# Mutations at the interface of a nanobody and an OsmC family protein

The starting design was a 114-residue nanobody modelled against a mostly helical surface of an OsmC family protein from Lactobacillaceae.

Target sequence: MGKYVVNSSIRNIGYQVGTQAGVHRYLMDEPTTARGTDAGPNPVQYLIGAVNGCLTITAQSVAKKYRIKLEKFNVRSVGNVAKHADGTSEVDEISVNITFKADITGKAKDDFLAETLAKCTVHKTLAAGVKFTFNFEQE

Starting nanobody: QVQLVETGGGLVQPGGSLRLSCTASGFTFSDSIMTWYRQAPGKQRELVAVIDTGGSPINYTDSVRGRFTISRDNTKNMVYLQMNSLKPEDTAVYYCNVLKNDSWGQGTQVTVSS

In silico complex, binder last:
């Protein structure tokens, strides 16, 4: 059972947010058109990036478990932000396009992809409230 | 030995509904990711839907998204496929399976015809 602690604070420069996760530090911001300083990705981009990162790490782990030669696994995701009349907003859909190269076909390929999607913690966490569409292309 | 028994198929008119059932044994069902596949005449068997160990659907093939729902009952070792708004293109033998199993049950025939 794992716990993760992440701390964030104002940097007092535009909307910049300094974040620390263990010994790792990173910066969030907004574009200048949203009165930020464009010094880093915004929180929605980090959310989508976490999806991509989780899928990519999980694919490597599953491939190693089954001794699959996974040569490429590229994830391109597009998130749609839905805006509401009351001024609130949310990411309601993430479209995920995966291009990969591996030494598997048929059911073995289906099993690899299914396990990768199932074991991606970030995907599983978000899927209750965000619609995911997955497209796969094997090179 | 993994055993998979599919039931619930039949002849139905376009726009109709069917609910397929799969009884599974020979493995720890509650720890297993379960799937539905289908095979239309003259075509390769294709993945239709995937469900995780806790009963959350993971993915659907695009042609059935919004019309088919995969579910499971871990107390009965059963997987279901609720098929609504059926189309002639859904005509196939339907099979359930579990990850890493290379054998197939007999399947259940679904025929969508007027």
């Amino acid at each position: 059972m794992g716990k993760y602690v992440v701390n964030s604070s104002i940097r007092n420069i535009g909307y910049q947010v300094g974040t620390q996760a263990g010994v790792h530090r990173y910066l969030m911001d907004e574009p200048t058109t949203a009165r930020g300083t464009d010094a880093g990705p915004n929180p929605v981009q980090y959310l989508i990036g976490a999806v991509n990162g989780c899928l990519t790490i999980t694919a490597q782990s599953v491939a190693k478990k089954y001794r699959i030669k996974l040569e490429k696994f590229n994830v391109r995701s597009v998130g749609n932000v839905a805006k509401h009349a009351d001024g609130t907003s949310e990411v309601d859909e993430i479209s995920v396009n995966i291009t990969f190269k591996a030494d598997i076909t048929g059911k073995a390929k289906d099993d690899f992809l299914a396990e990768t999607l199932a074991k991606c913690t970030v995907h599983k966490t978000l899927a209750a409230g965000v619609k995911f569409t997955f497209n796969f292309e094997q090179e | 030995q993994v055993q998979l028994v599919e039931t619930g198929g039949g002849l139905v008119q376009p726009g109709g509904s069917l609910r397929l059932s799969c009884t599974a044994s020979g493995f720890t069902f509650s720890d297993s990711i379960m799937t539905w596949y289908r095979q239309a005449p003259g075509k390769q068997r294709e993945l239709v839907a995937v469900i995780d160990t806790g009963g959350s659907p993971i993915n659907y093939t695009d042609s059935v998204r919004g019309r088919f729902t995969i579910s499971r009952d871990n107390t009965k070792n059963m997987v279901y496929l609720q098929m609504n708004s059926l189309k002639p293109e859904d005509t196939a033998v339907y099979y359930c399976n579990v990850l890493k199993n290379d054998s197939w049950g007999q399947g259940t025939q679904v025929t969508v015809s007027s």

All structures and binding outcomes here are computed predictions, with no experimental measurements behind them. Residues are numbered sequentially along each chain, not by an antibody scheme.

The nanobody's CDR3 loop lay over target Tyr66, Lys107, Asp111 and Glu115, with framework residues Tyr37, Leu47 and Trp104 around target Lys107 and Asp110. Further along, Ile33 in CDR1 and Val50, Ile58 and Asn59 in CDR2 covered target Ala114, Glu115, Leu117 and Ala118. Binder Asp52 formed a salt bridge with target Lys124.

## 1. Leu99→Ile and Lys100→Trp

Against the starting design, Leu99→Ile with Lys100→Trp gave much stronger predicted binding. In CDR3, Ile99 kept leucine's contacts with target Asp111 and Glu115. Trp100 retained lysine's contact with target Tyr66 and its backbone hydrogen bond to Asp111, while adding packing against Ala108, Asp111 and Phe112 and hydrogen bonds to Tyr66 and Glu115. The broad indole plausibly filled this partly aromatic site better, although neither mutation was tested alone. Both were carried forward.

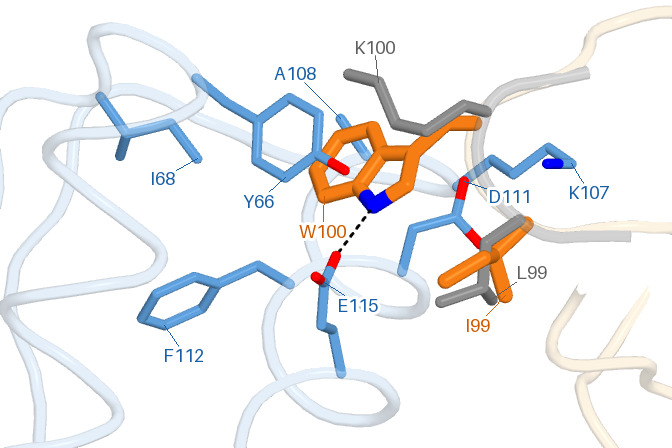
Lys100→Trp and Leu99→Ile, with old side chains in gray, new ones in orange and target residues, including Tyr66, Asp111, Phe112 and Glu115, in blue. Here and below, any dashes link polar atoms that lie close in one sampled model; some don't hold up in repeat predictions, and the text doesn't count them.

## 2. Asn101→His

Asn101→His, compared with the best design so far, was predicted to reduce affinity. Both residues hydrogen-bonded to target Lys107 through the backbone, so the contacts did not explain the decline. Asn101 stayed.

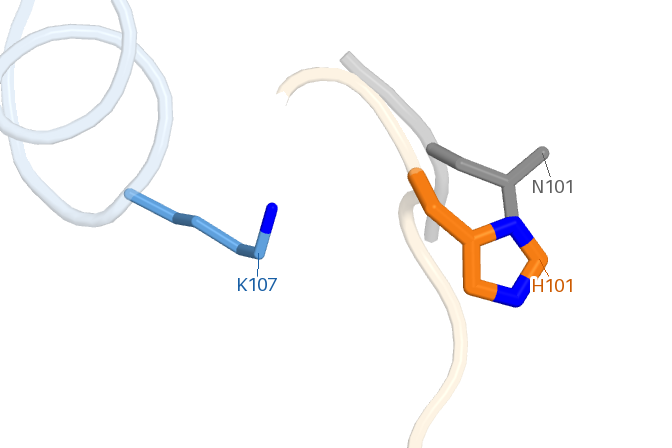
Asn101→His beside target Lys107.

## 3. Ile99→Leu and Trp100→Met

With Ile99→Leu and Trp100→Met, the modelled grip on the target was far looser than before, and the design was dropped. It could not be placed reliably. Since Leu99 had been accommodated in the starting design, the likelier cause was methionine, which lacks the ring that had lain against target Tyr66 and Phe112.

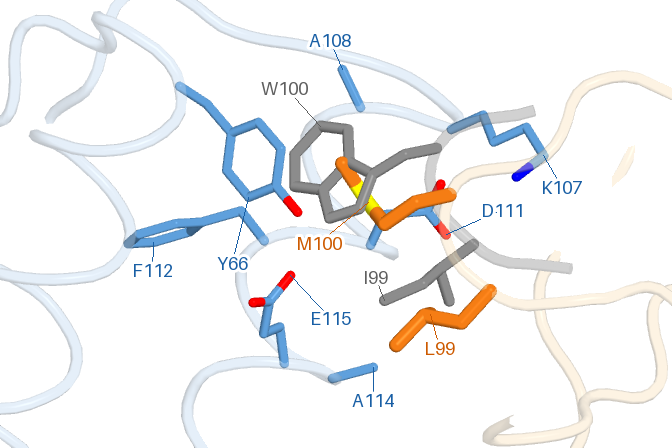
Trp100→Met and Ile99→Leu with target Tyr66, Asp111, Phe112 and Glu115.

## 4. Ile58→Pro and Asn97→Tyr

Ile58→Pro with Asn97→Tyr seemed to hurt predicted binding badly, left no dependable bound structure and was discarded. Binder Ile58 had rested on target Leu117 and Ala118, and binder Asn97 had hydrogen-bonded to target Lys107. Proline may have distorted CDR2, or tyrosine may have been awkward at the base of CDR3.

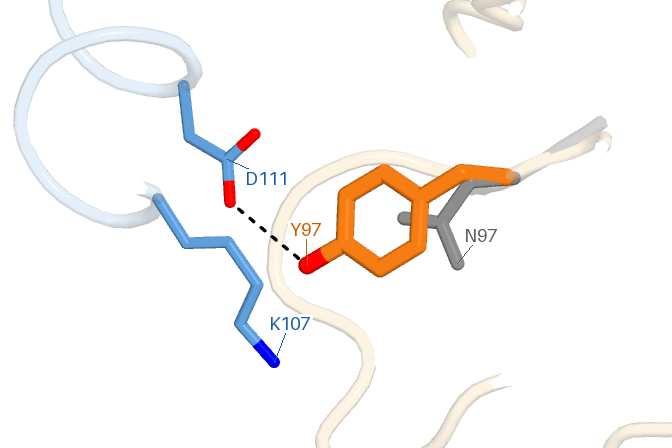
Asn97→Tyr with target Lys107 and Asp111.

## 5. Asp52→Asn

The computed binding verdict on Asp52→Asn was much worse, and Asp52 was kept. The variant's position on the target was uncertain. Asparagine is close to aspartate in size but uncharged, which suggested that the salt bridge to target Lys124 mattered.

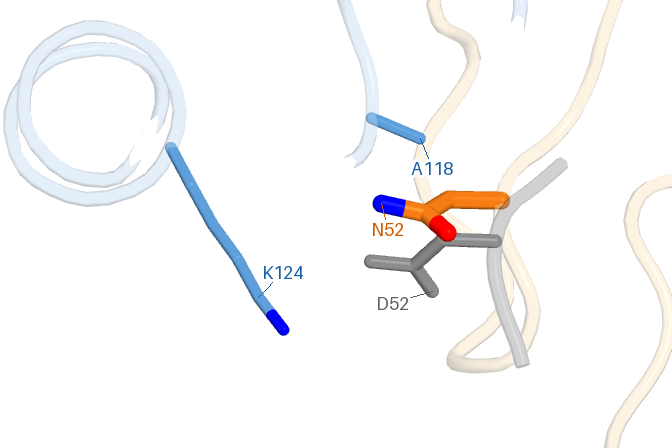
Asp52→Asn with target Ala118 and Lys124.

## 6. Asp31→Ser and Ile99→Phe

Against the best design so far, Asp31→Ser with Ile99→Phe gave far weaker predicted binding, and neither was kept. No convincing complex emerged. Binder Asp31 had made no consistent contact, whereas Ile99 had sat against target Asp111 and Glu115, where a phenyl ring may have been too bulky.

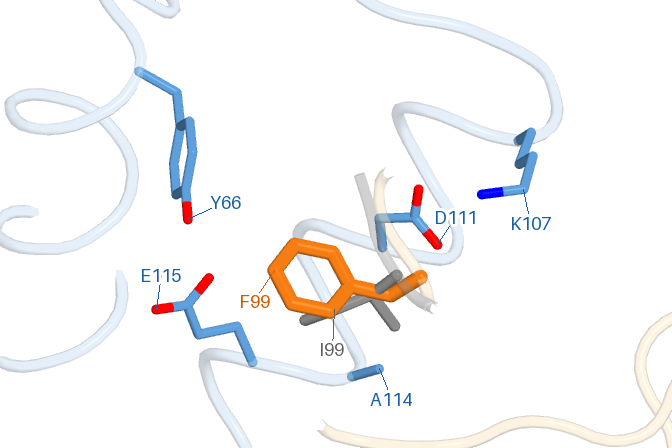
Ile99→Phe, overlaid on the earlier design's pose, with target Asp111, Ala114 and Glu115.

## 7. Asp52→Pro and Ile58→Tyr

Asp52→Pro with Ile58→Tyr was predicted to reduce affinity sharply relative to the best design so far, and was set aside. The binding mode was unresolved. The pair removed the charge facing target Lys124 and enlarged the side chain facing Leu117 and Ala118, and either change could have contributed.

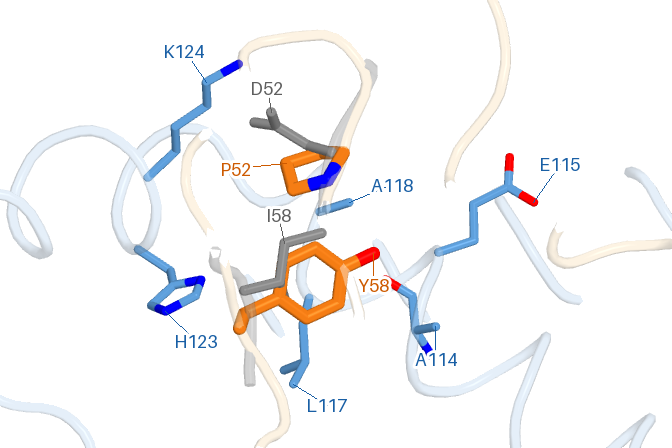
Ile58→Tyr and Asp52→Pro, superimposed on the earlier design's pose, with target Leu117, Ala118 and Lys124.

## 8. Ile33→Asn and Val98→Arg

The design carrying Ile33→Asn and Val98→Arg had a much looser predicted hold than before and was dropped. It found no well-defined placement. Asparagine put a polar group where binder Ile33 had met target Glu115 and Ala118, while arginine added positive charge at a position that had only grazed target Lys107. Either might have been unfavorable.

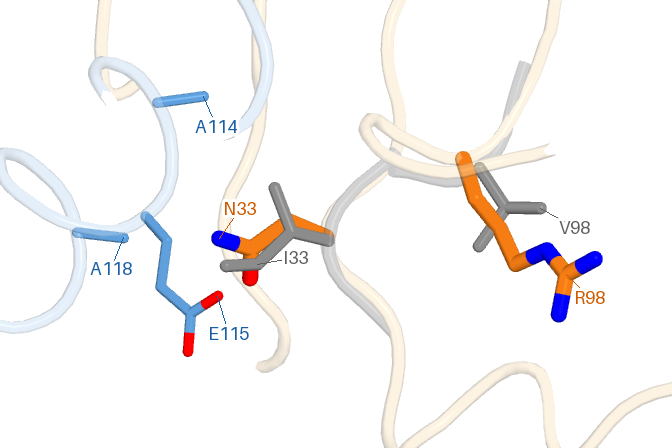
Ile33→Asn and Val98→Arg, laid onto the earlier design's pose, with target Ala114, Glu115 and Ala118.

## 9. Asp52→Tyr

Asp52→Tyr appeared to harm modelled binding greatly and was not adopted. Tyr52 lay against target Ala118, His123 and Lys124 and hydrogen-bonded to His123 and the Leu117 backbone. However, the salt bridge was gone, and binder Trp100 lost contact with target Ala108. The added contacts apparently could not replace the charge pair.

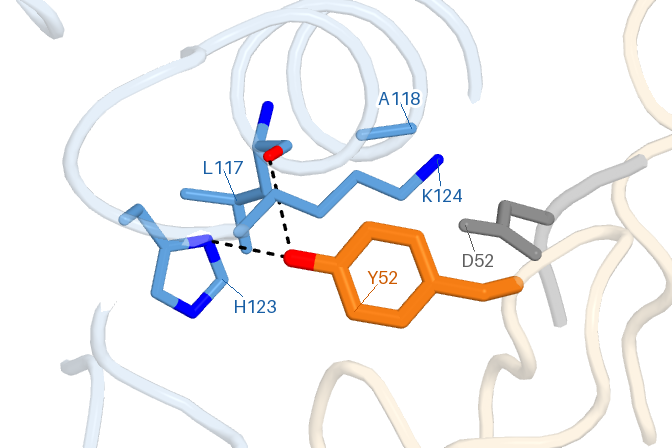
Asp52→Tyr among target Leu117, Ala118, His123 and Lys124.

## 10. Ile33→His

With Ile33→His in the binder, predicted binding worsened greatly, so Ile33 stayed. No reliable complex was obtained. This single mutation suggested that the surface at target Glu115 and Ala118 suited a branched aliphatic side chain better than a polar ring.

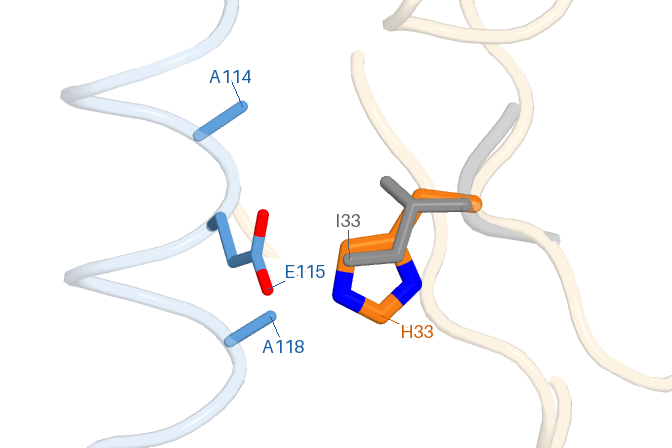
Ile33→His, overlaid on the earlier design's pose, with target Ala114, Glu115 and Ala118.

## 11. Val50→Ile and Asp52→Leu

Val50→Ile with Asp52→Leu, versus the best design so far, was computed to bind far more weakly and was discarded. Ile50 touched target Ala114 as valine had. Leu52 traded the salt bridge for contact with target Ala118, which binder Ile58 no longer reached. The missing charge was again a plausible cause.

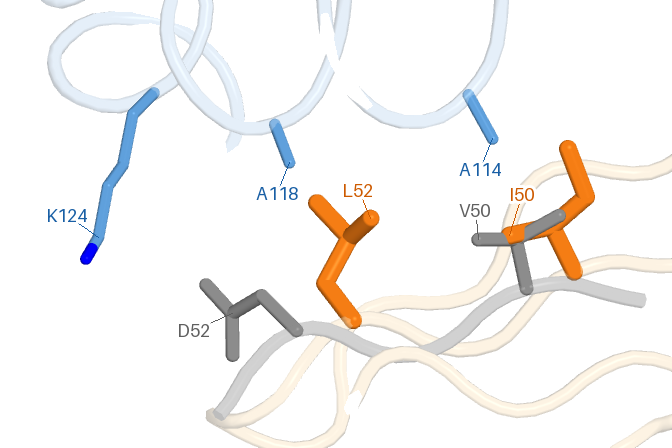
Asp52→Leu and Val50→Ile with target Ala114, Ala118 and Lys124.

## 12. Ile33→Val and Asn97→Asp

Ile33→Val with Asn97→Asp was expected to lower affinity compared with the best design so far, and neither was retained. The shorter Val33 only brushed target Ala114 and Ala118. Asp97 turned a hydrogen bond with target Lys107 into a salt bridge but lay close to target Asp111. Lost packing, repulsion between the acids or both may have outweighed that bridge.

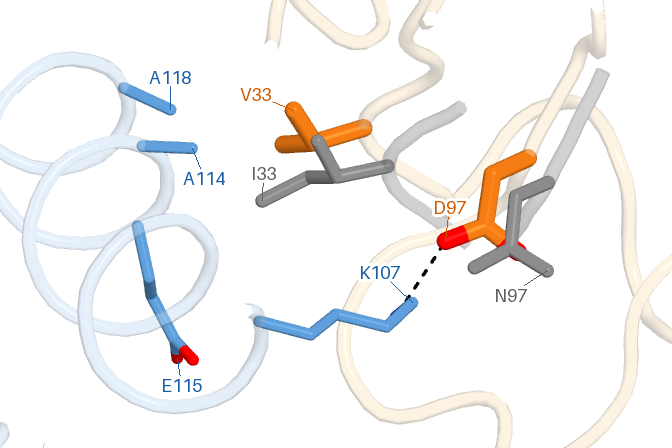
Ile33→Val and Asn97→Asp with target Lys107, Ala114, Glu115 and Ala118.

## 13. Thr53→Pro

The Thr53→Pro variant's predicted grip was tighter than before, and it became the best design so far. Neither residue made lasting contact with the target, so the contacts offered no explanation. Proline may have stiffened CDR2 next to binder Asp52.

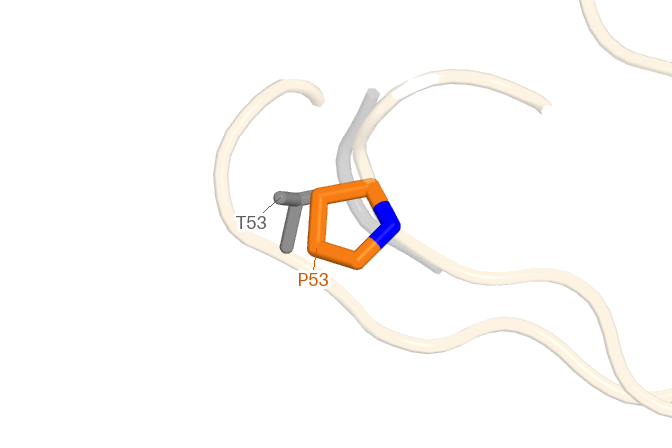
Thr53→Pro, with no target residue near enough to be drawn.

## 14. Val98→Gln and Trp100→Tyr

Val98→Gln with Trp100→Tyr seemed to weaken predicted binding severely and was dropped. Gln98 made a backbone hydrogen bond to target Lys107, which valine had only skimmed. Tyr100 still engaged target Tyr66, Asp111 and Glu115, but lost the hydrogen bond to Tyr66 and the packing against Ala108 and Phe112. The smaller ring probably filled the site less completely.

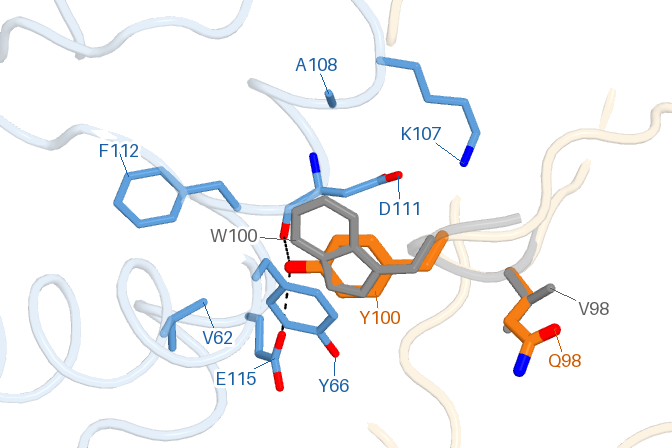
Trp100→Tyr and Val98→Gln with target Tyr66, Lys107, Ala108 and Phe112.

## 15. Trp100→Ser and Asp102→Ala

For Trp100→Ser with Asp102→Ala, the computed binding verdict was far worse, and neither was kept. Ser100 preserved only the backbone hydrogen bond to target Asp111, and Ala102 gave up a marginal contact with target Lys107. Losing the indole was the likelier cause, though it was not isolated.

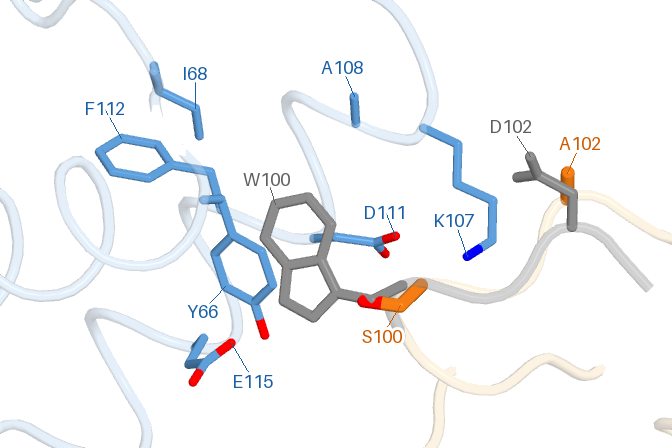
Trp100→Ser and Asp102→Ala with target Tyr66, Lys107, Asp111 and Phe112.

## 16. Asn59→Thr and Asn97→Tyr

Against the best design so far, Asn59→Thr with Asn97→Tyr gave much weaker predicted binding and was set aside. Thr59 lost the contacts that asparagine had by then made with target Leu117 and Phe134. Tyr97 kept its hold on target Lys107 and added a hydrogen bond to Asp111, but binder Tyr37 stopped packing against target Asp110. Either loss could have mattered.

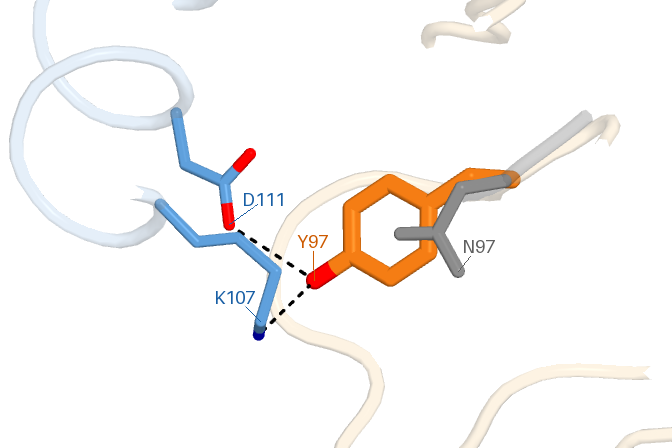
Asn97→Tyr beside target Lys107 and Asp111.

## 17. Asn59→Trp and Asn101→Ile

Asn59→Trp with Asn101→Ile was predicted to enhance affinity over the best design so far, and both were carried forward. Trp59 kept contact with target Leu117 and Phe134 and extended to Phe136, while Ile101 preserved the backbone hydrogen bond to target Lys107. Fuller coverage of the hydrophobic patch between helix and strand may explain the gain, though Ile101 could also have contributed.

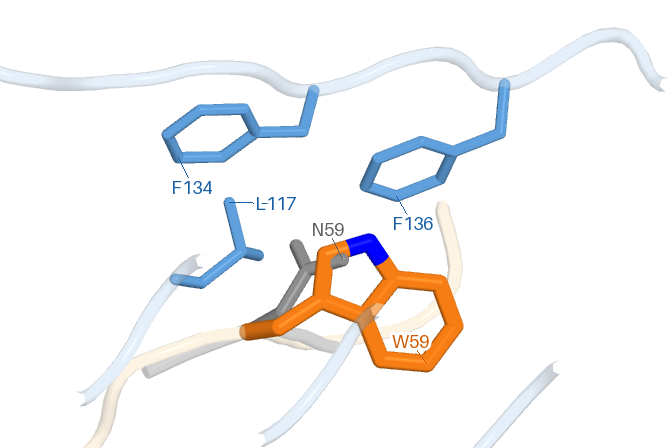
Asn59→Trp with target Leu117, Phe134 and Phe136.

## 18. Asp31→Ser and Asp102→Trp

With Asp31→Ser and Asp102→Trp, the modelled grip was far looser than before, and the pair was discarded. No trustworthy bound arrangement was found. Binder Asp31 had lacked a stable contact and Asp102 had only grazed target Lys107, so the old contacts explained little. Added bulk or lost negative charge may have been responsible.

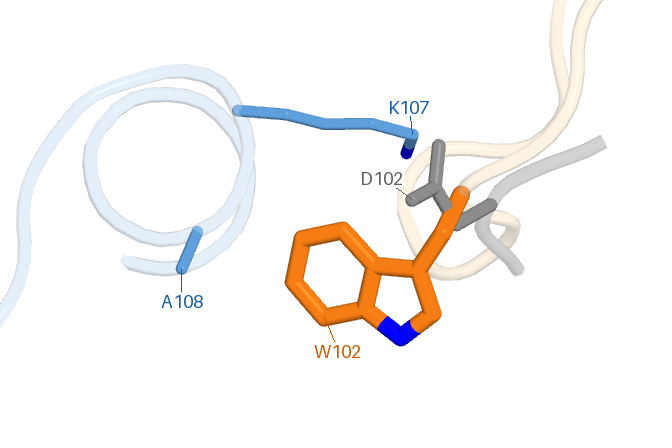
Asp102→Trp, superimposed on the earlier design's pose, with target Lys107 and Ala108.

## The final design and what the target favors

Design 17 was the best overall, carrying Thr53→Pro, Asn59→Trp, Leu99→Ile, Lys100→Trp and Asn101→Ile. It was predicted to bind far better than the starting design, through a confidently modelled interface.

Final nanobody: QVQLVETGGGLVQPGGSLRLSCTASGFTFSDSIMTWYRQAPGKQRELVAVIDPGGSPIWYTDSVRGRFTISRDNTKNMVYLQMNSLKPEDTAVYYCNVIWIDSWGQGTQVTVSS

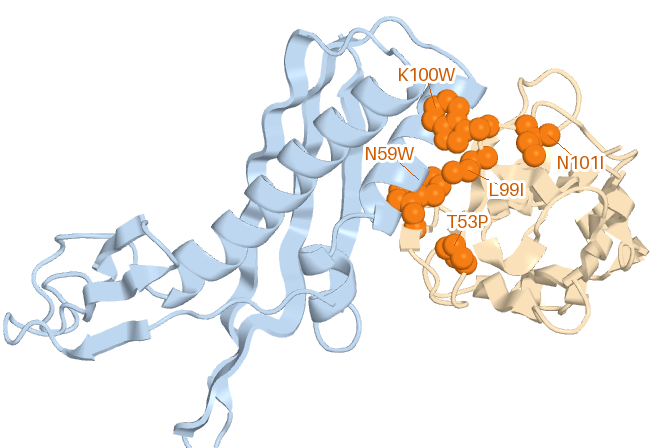
The whole final complex, with the target in pale blue, the binder in pale orange and side chains that differ from the start as orange spheres.

The predictions favored tryptophan at binder position 100, against target Tyr66, Ala108 and Phe112, and at position 59, over target Leu117, Phe134 and Phe136, although each arrived with a second mutation. Single mutations supported an acid at binder position 52, facing target Lys124, an aliphatic residue at 33, and proline at 53. The best design also kept aliphatic side chains at 50, 58 and 99 along the target helix, while its neutral Asn97, CDR3 backbone and framework held target Lys107, Asp110 and Asp111.

The predictions disfavored removing the charge at binder position 52 or placing histidine at 33 or 101. Paired mutations argued, less directly, against smaller residues at 100, phenylalanine at 99, and replacing Ile58, Asn97 or Asp102. Overall, they favored covering more of the target's hydrophobic surface while keeping the Lys124 salt bridge, and did not reward new polar contacts gained at the expense of existing interactions.